Target sequence, a bacterial thiamine pyrophosphate-binding protein: MIQRSDLLRAVREATSSEIVVSVMSAVKGWDRLPEHFFWCTAMGYGSSVGLGLALAQPDRKVIVLDGDGSLLMNLGSLVTIAGVAPPNLIHVVLENGLYELPGAVELPGEGRFSLSAFARAAGWTRVWQARELGEFESRLAAALNEPGPVFLSAEVAPGSGEGLPKMTLVGMTRELTRALEPE

Starting minibinder, 93 residues: SKIGEEAYDEAKKVIRENPNSAEVVAQKIAKIPVRYLLENGDKLTKKELRVMLLLLALSSQMQSEYEENGDDGFDAEEVLKEFDEAFKIIIKS

Co-folded model of the target and the binder:
């Protein structure tokens, strides 16, 4: 299992000009917002925002940090993304390794719910998994250097801590403005 | 810009029409930038994109407010004031 703080640090260290978008639940345990990091809204919108940003910023990689519960609320987005095939999208799903939904859909193979299996069934061809930090770092590096879209499932420990520090809307706007300025 | 102003006005309408529920506001606001990004993503200016990101930030704040305080702490007028200040920063730049 990967500690959430270690995963978030690995993303920050591997990126500079890339766009990083997260759902709220995915950043639990992070105590500082990186300069190129953007918030995503309510649960279920991470993948759709990621697609939209990938289309809006075709020359930059877009990394989505999604929660497993958040993706489950909008599985149809996986089909849409596979069809559009944005080469600059990296969709990271933080999975806690625990089965949360009663009566979750049993997929062929392991006999348990699998978001990776949903992604393959939806038409994704780059579907990778990481259970340890070194494996995640290697997969992320590959995703940053190859055409996507990439689905990267990361097995994470249960979240702890408070999540990101609260920022005012004005403060967040200044950070977003800075992050999108040409260098 | 026309798109940025339309999205901003739409979000204000959502807040005004739902003054007692941060959760409803969060969910309704989230749909606005998703629609504009998917329909116009390759044609948005940088200012328009910043407005879409502001709407995402607003939705996230409303969801966080609901999770902490339910609807008891929600002040739609205070939110509208801060939202207006943030939008002015974008259009002024």
């Amino acid at each position: 299992m990967i500690q959430r703080s270690d995963l978030l640090r690995a993303v920050r260290e591997a990126t500079s000009s890339e766009i990083v978008v997260s759902v709220m639940s995915a950043v639990k345990g992070w105590d500082r917002l990186p300069e190129h990091f953007f918030w995503c809204t309510a649960m279920g919108y991470g993948s759709s925002v990621g697609l939209g940003l990938a289309l809006a910023q075709p020359d930059r990689k877009v990394i989505v940090l999604d929660g497993d519960g958040s993706l489950l609320m909008n599985l149809g987005s996986l089909v849409t993304i596979a069809g559009v095939a944005p080469p600059n999208l990296i969709h990271v799903v933080l999975e806690n390794g625990l089965y949360e939904l009663p009566g979750a859909v049993e997929l062929p193979g392991e006999g348990r719910f699998s978001l990776s299996a949903f992604a393959r069934a939806a038409g994704w061809t780059r579907v990778w998994q990481a259970r340890e930090l070194g494996e995640f770092e290697s997969r992320l590096a590959a995703a940053l250097n190859e055409p996507g879209p990439v689905f990267l499932s990361a097995e994470v420990a249960p979240g702890s801590g408070e999540g990101l520090p609260k920022m005012t809307l004005v403060g967040m706007t200044r950070e977003l403005t800075r992050a999108l300025e040409p260098e | 810009s026309k798109i940025g102003e339309e999205a901003y006005d739409e979000a204000k309408k959502v807040i005004r029409e739902n003054p007692n529920s941060a959760e409803v506001v969060a969910q309704k606001i989230a749909k606005i930038p998703v629609r504009y990004l998917l329909e116009n993503g390759d044609k948005l200016t940088k200012k328009e994109l910043r407005v879409m990101l502001l709407l995402l930030a607003l939705s996230s704040q409303m969801q966080s407010e609901y999770e902490e305080n339910g609807d008891d702490g929600f002040d739609a007028e205070e939110v509208l004031k801060e939202f207006d200040e943030a939008f002015k920063i974008i259009i002024k730049s």

The site is a largely hydrophobic surface formed by two target helices, around Y45 to Q57 and L169 to L180, with the strand carrying F38 and W39 alongside. The binder meets it with helices 2, 3 and 4. All structures and outcomes here come from computation, with nothing measured experimentally. Each mutant is made from and compared with the current lead, initially the starting design.

## K46E and L53D

With K46E and L53D, predicted affinity decreases sharply, and no reliable complex emerges. Binder L53, on helix 3, normally nestles among target F38, L53, L176 and L180, while binder K46 only grazes the target. Burying a charge in that hydrophobic pocket is the likelier problem.

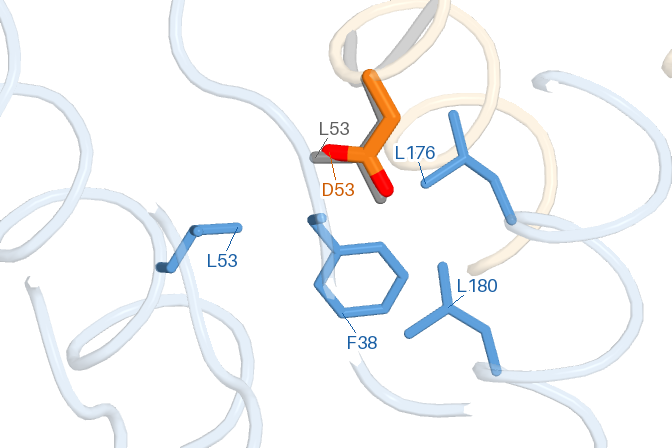
L53D laid onto the earlier pose, with the old side chain gray, the new one orange, and target F38, L53, L176 and L180 blue. Dashes in these pictures mark polar contacts in a single prediction; a bond that most other predictions lack is treated as absent in the text.

## L37A and L53T

The L37A, L53T mutant comes out far behind in the prediction and cannot be placed confidently. Alanine shortens the helix 2 side chain lying against target G52, and threonine is small and polar for the pocket. Both probably sacrifice hydrophobic packing.

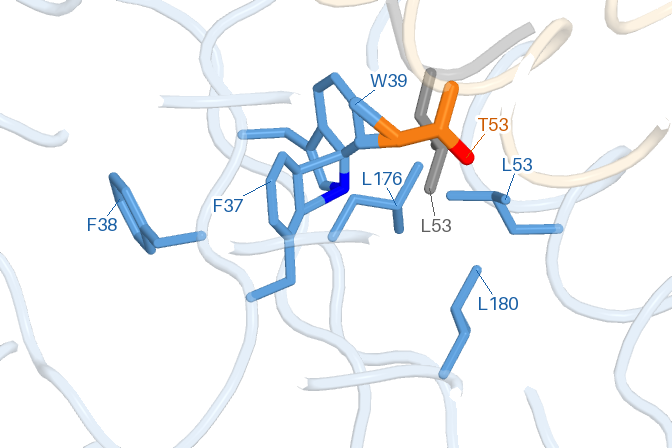
L53T among target F38, L53, L176 and L180.

## L54M and A57N

Predicted affinity increases with L54M and A57N, making this mutant the current lead. These helix 3 positions keep their respective target partners, L169 and M172. Elsewhere, binder R50 gains target L176 and binder A86 gains target T173, suggesting a closer fit that cannot be assigned to either change alone.

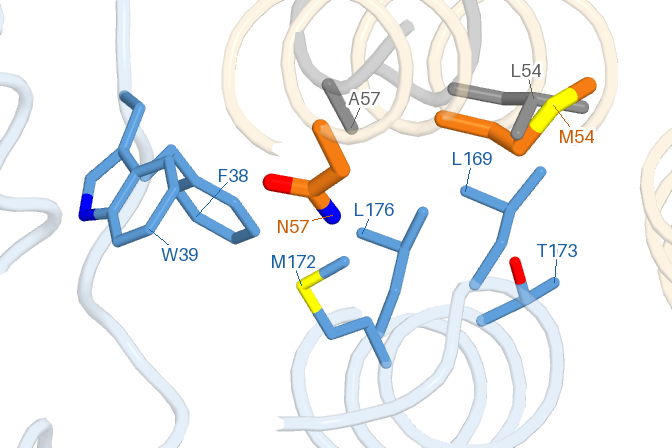
A57N and L54M near target F38, L169, M172 and T173.

## L37A and E82V

Combining L37A with E82V makes the modelled interaction much weaker, leaving no dependable pose. In the lead, binder L37 covers target G52 and L53, while E82 on helix 4 hydrogen-bonds to the backbone of target L169 and V170. Alanine has less reach and valine cannot make those bonds, so either may contribute.

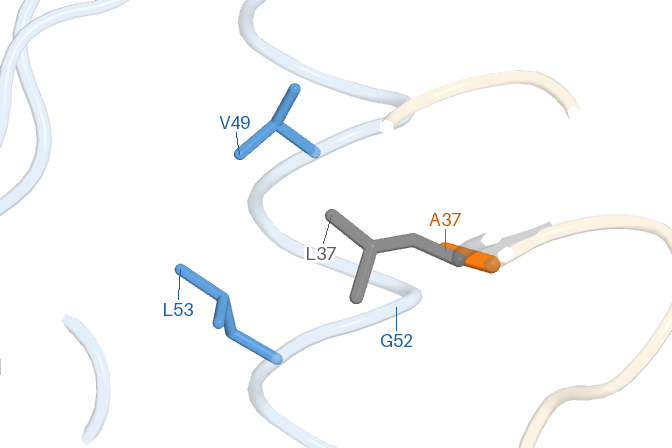
L37A laid onto the earlier pose, beside target V49, G52 and L53.

## L49M and E68I

L49M with E68I leaves predicted affinity about the same, and the lead stays. On helix 3, methionine trades target Q57 and L180 for L53 and A56, while isoleucine gives up the salt bridge to target K166. That bridge seems dispensable, unless new packing offsets its loss.

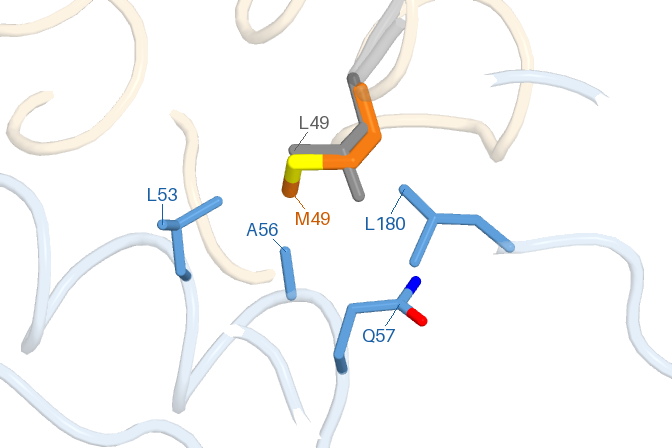
L49M with target L53, A56, Q57 and L180.

## N57W and E67Y

The N57W, E67Y mutant comes out roughly level in the prediction and is not kept. Tryptophan retains target M172 and adds W39, C40, L164 and L169. However, binder position 67 leaves target P102, and binder S59 loses its hydrogen bond to target T41. Gains and losses may cancel.

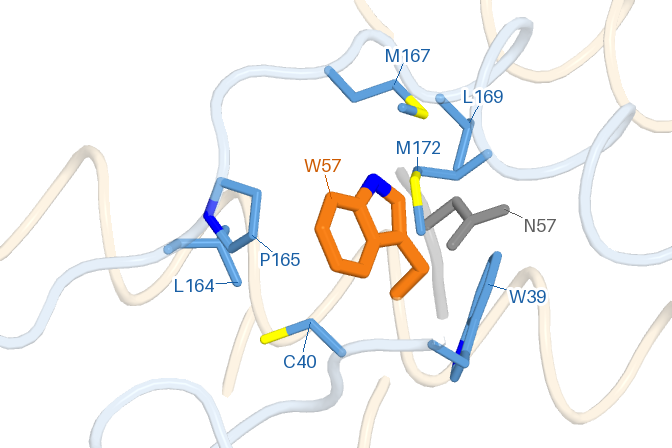
N57W among target W39, C40, L164, L169 and M172.

## R50F and N57R

With R50F and N57R, the modelled interaction gets weaker. Phenylalanine still lies against target L176, T177 and L180 but cannot hydrogen-bond to the L180 backbone. The new arginine bonds to the backbone of target E35 and F37, though the cost of placing its charge beside target F38 and M172 may outweigh that.

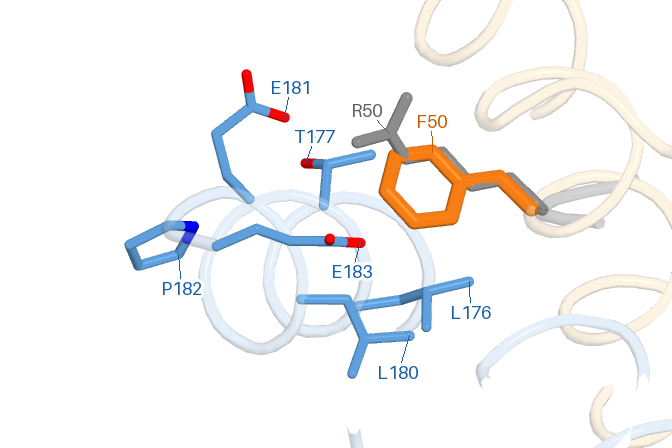
R50F beside target L176, T177, L180 and E181.

## E82L and A86D

Predicted affinity decreases steeply for E82L with A86D, both on helix 4. Leucine forfeits the backbone bonds to target L169 and V170. Aspartate pairs with target R174 and touches V170, but leaves alanine's partners, L169 and T173. A charge at this close-packed position may unseat the helix.

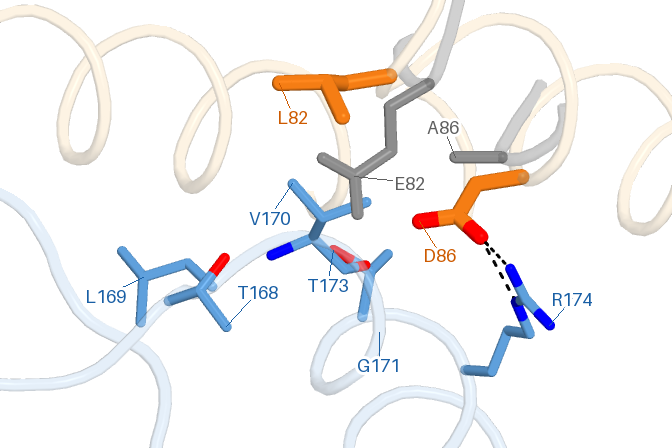
A86D and E82L near target L169, V170, T173 and R174.

## L37I and S93N

L37I plus S93N comes out behind in the prediction. Isoleucine keeps target G52 but loses target L53, while asparagine at the binder's tail makes fuller contact with target T177. Leucine's shape, beyond its hydrophobicity, may matter at binder position 37.

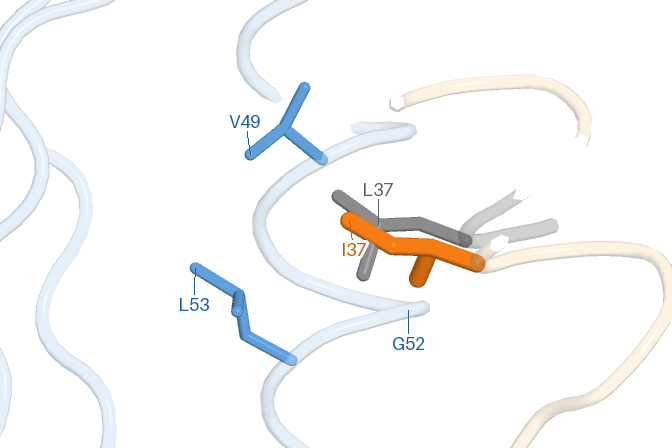
L37I facing target V49, G52 and L53.

## S59D and E82D

The modelled interaction is essentially unchanged by S59D and E82D, so neither is kept. Binder D59 preserves serine's hydrogen bond to target T41 and adds one to its backbone. The shorter D82 loses the backbone bonds to target L169 and V170, which therefore appear nonessential or replaceable.

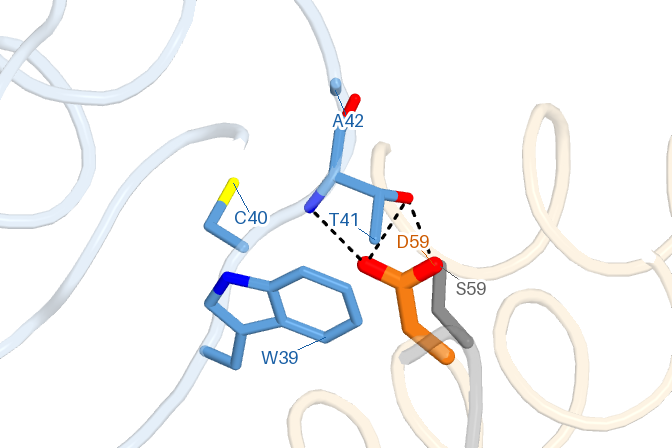
S59D beside target W39, C40, T41 and A42.

## L38S and R50L

The L38S, R50L mutant comes out ahead in the prediction and becomes the current lead. Serine, on helix 2, gives up contact with target L51. Leucine keeps arginine's packing against target L176, T177 and L180, and binder K46 takes over the bond to the L180 backbone. An aliphatic side chain plausibly suits this mostly nonpolar patch, though neither change is tested alone.

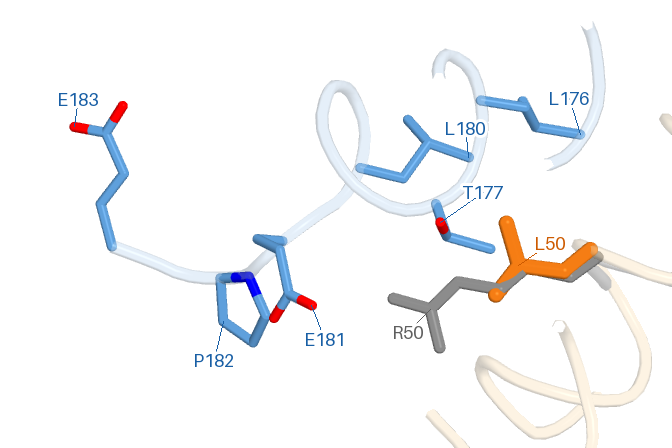
R50L against target L176, T177 and L180.

## K46Y and Q63K

With K46Y and Q63K, the modelled interaction gets stronger, and both are carried forward. Where lysine engages only target L180, tyrosine hydrogen-bonds to the backbone of T177 and L180 and rests along L180, E181 and P182. Binder position 63 touches target T41 as before, so the visible gain is at 46, although the effects are not separated.

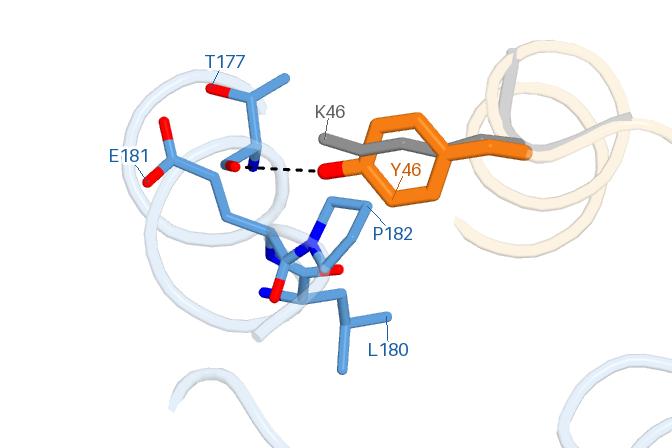
K46Y with target T177, L180, E181 and P182.

## L37F and L53F

L37F and L53F together decrease predicted affinity greatly. Binder F37 loses target L53, and binder F53 exchanges target F38 for V49 and L180. The binder shifts, and its S59 bond to target T41 breaks, suggesting that one or both rings are too bulky.

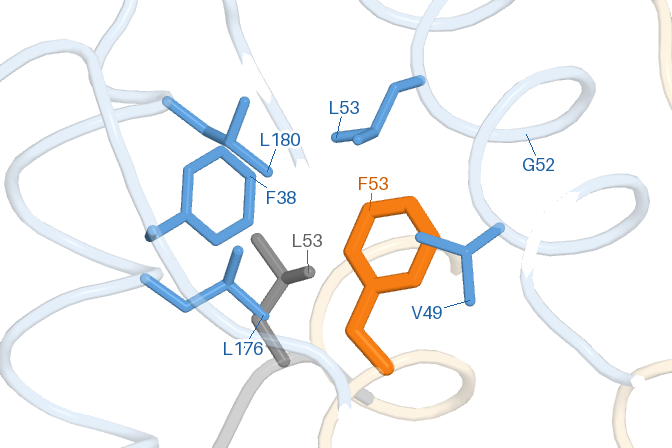
L53F among target F38, V49, L53, L176 and L180.

## Y46W and L56I

The prediction puts Y46W with L56I far behind. Tryptophan still touches target E181 and P182 but lacks tyrosine's hydroxyl and its backbone bonds. Isoleucine settles against target C40, which leucine only brushes. Binder Q61 and E68 also lose their polar links to target M167 and K166, so the damage may be spread along helix 3.

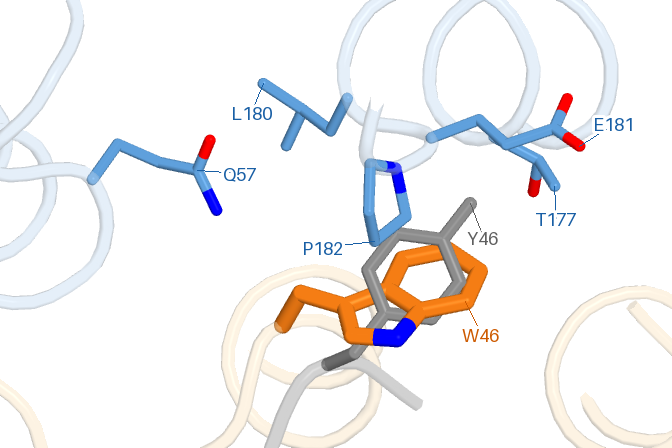
Y46W near target T177, L180, E181 and P182.

## L49F and S60D

The modelled interaction gets far weaker with L49F and S60D. Binder position 49 moves from target A56 and Q57 to V49, G52 and L53, and aspartate presses on target T41, which serine hardly reaches. The pose changes and binder L37 loses target G52, possibly crowded out by the ring.

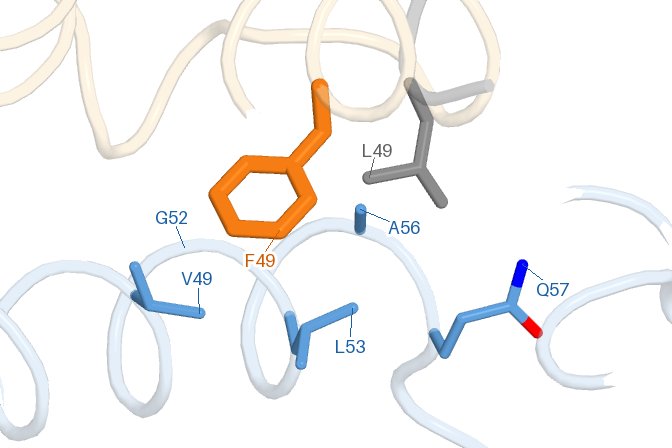
L49F with target V49, G52, L53, A56 and Q57.

## The final design

The best design is the lead produced by K46Y and Q63K, which also carries L38S, R50L, L54M and A57N. It comes out far ahead of the start in the prediction, with a confidently modelled interface.

Final sequence: SKIGEEAYDEAKKVIRENPNSAEVVAQKIAKIPVRYLSENGDKLTYKELLVMLMLLNLSSQMKSEYEENGDDGFDAEEVLKEFDEAFKIIIKS

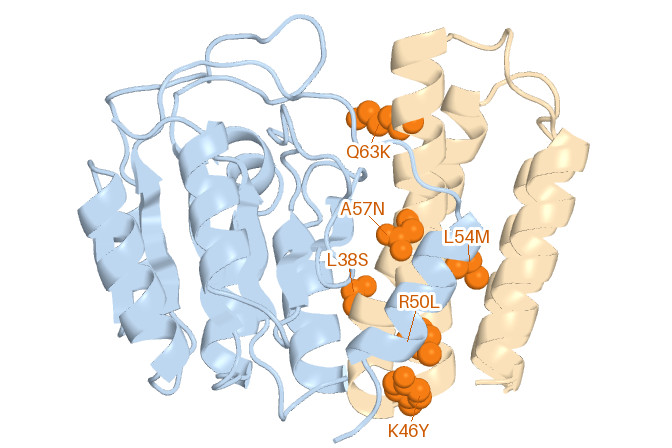
The whole final complex, with the target pale blue, the binder pale orange and side chains that differ from the start as orange spheres.

Because changes come in pairs, preferences at single positions are inferences. The predictions favor a core of binder leucines: L37 against target G52 and L53, L53 in the pocket by target F38 and L176, and L50 along target L176 to L180. Binder position 49 tolerates leucine or methionine, and the M54, N57 pair suits target L169 and M172.

Around this core, they favor binder Y46 bonding to the target backbone at T177 and L180, and helix 4 lying close to target L169 and T173, with a small residue at binder position 86 and probably an acidic one at 82. They disfavor polar residues at binder position 53, shortening L37, and phenylalanine at 37, 49 or 53. Extra contacts or a new salt bridge do not by themselves ensure higher predicted affinity.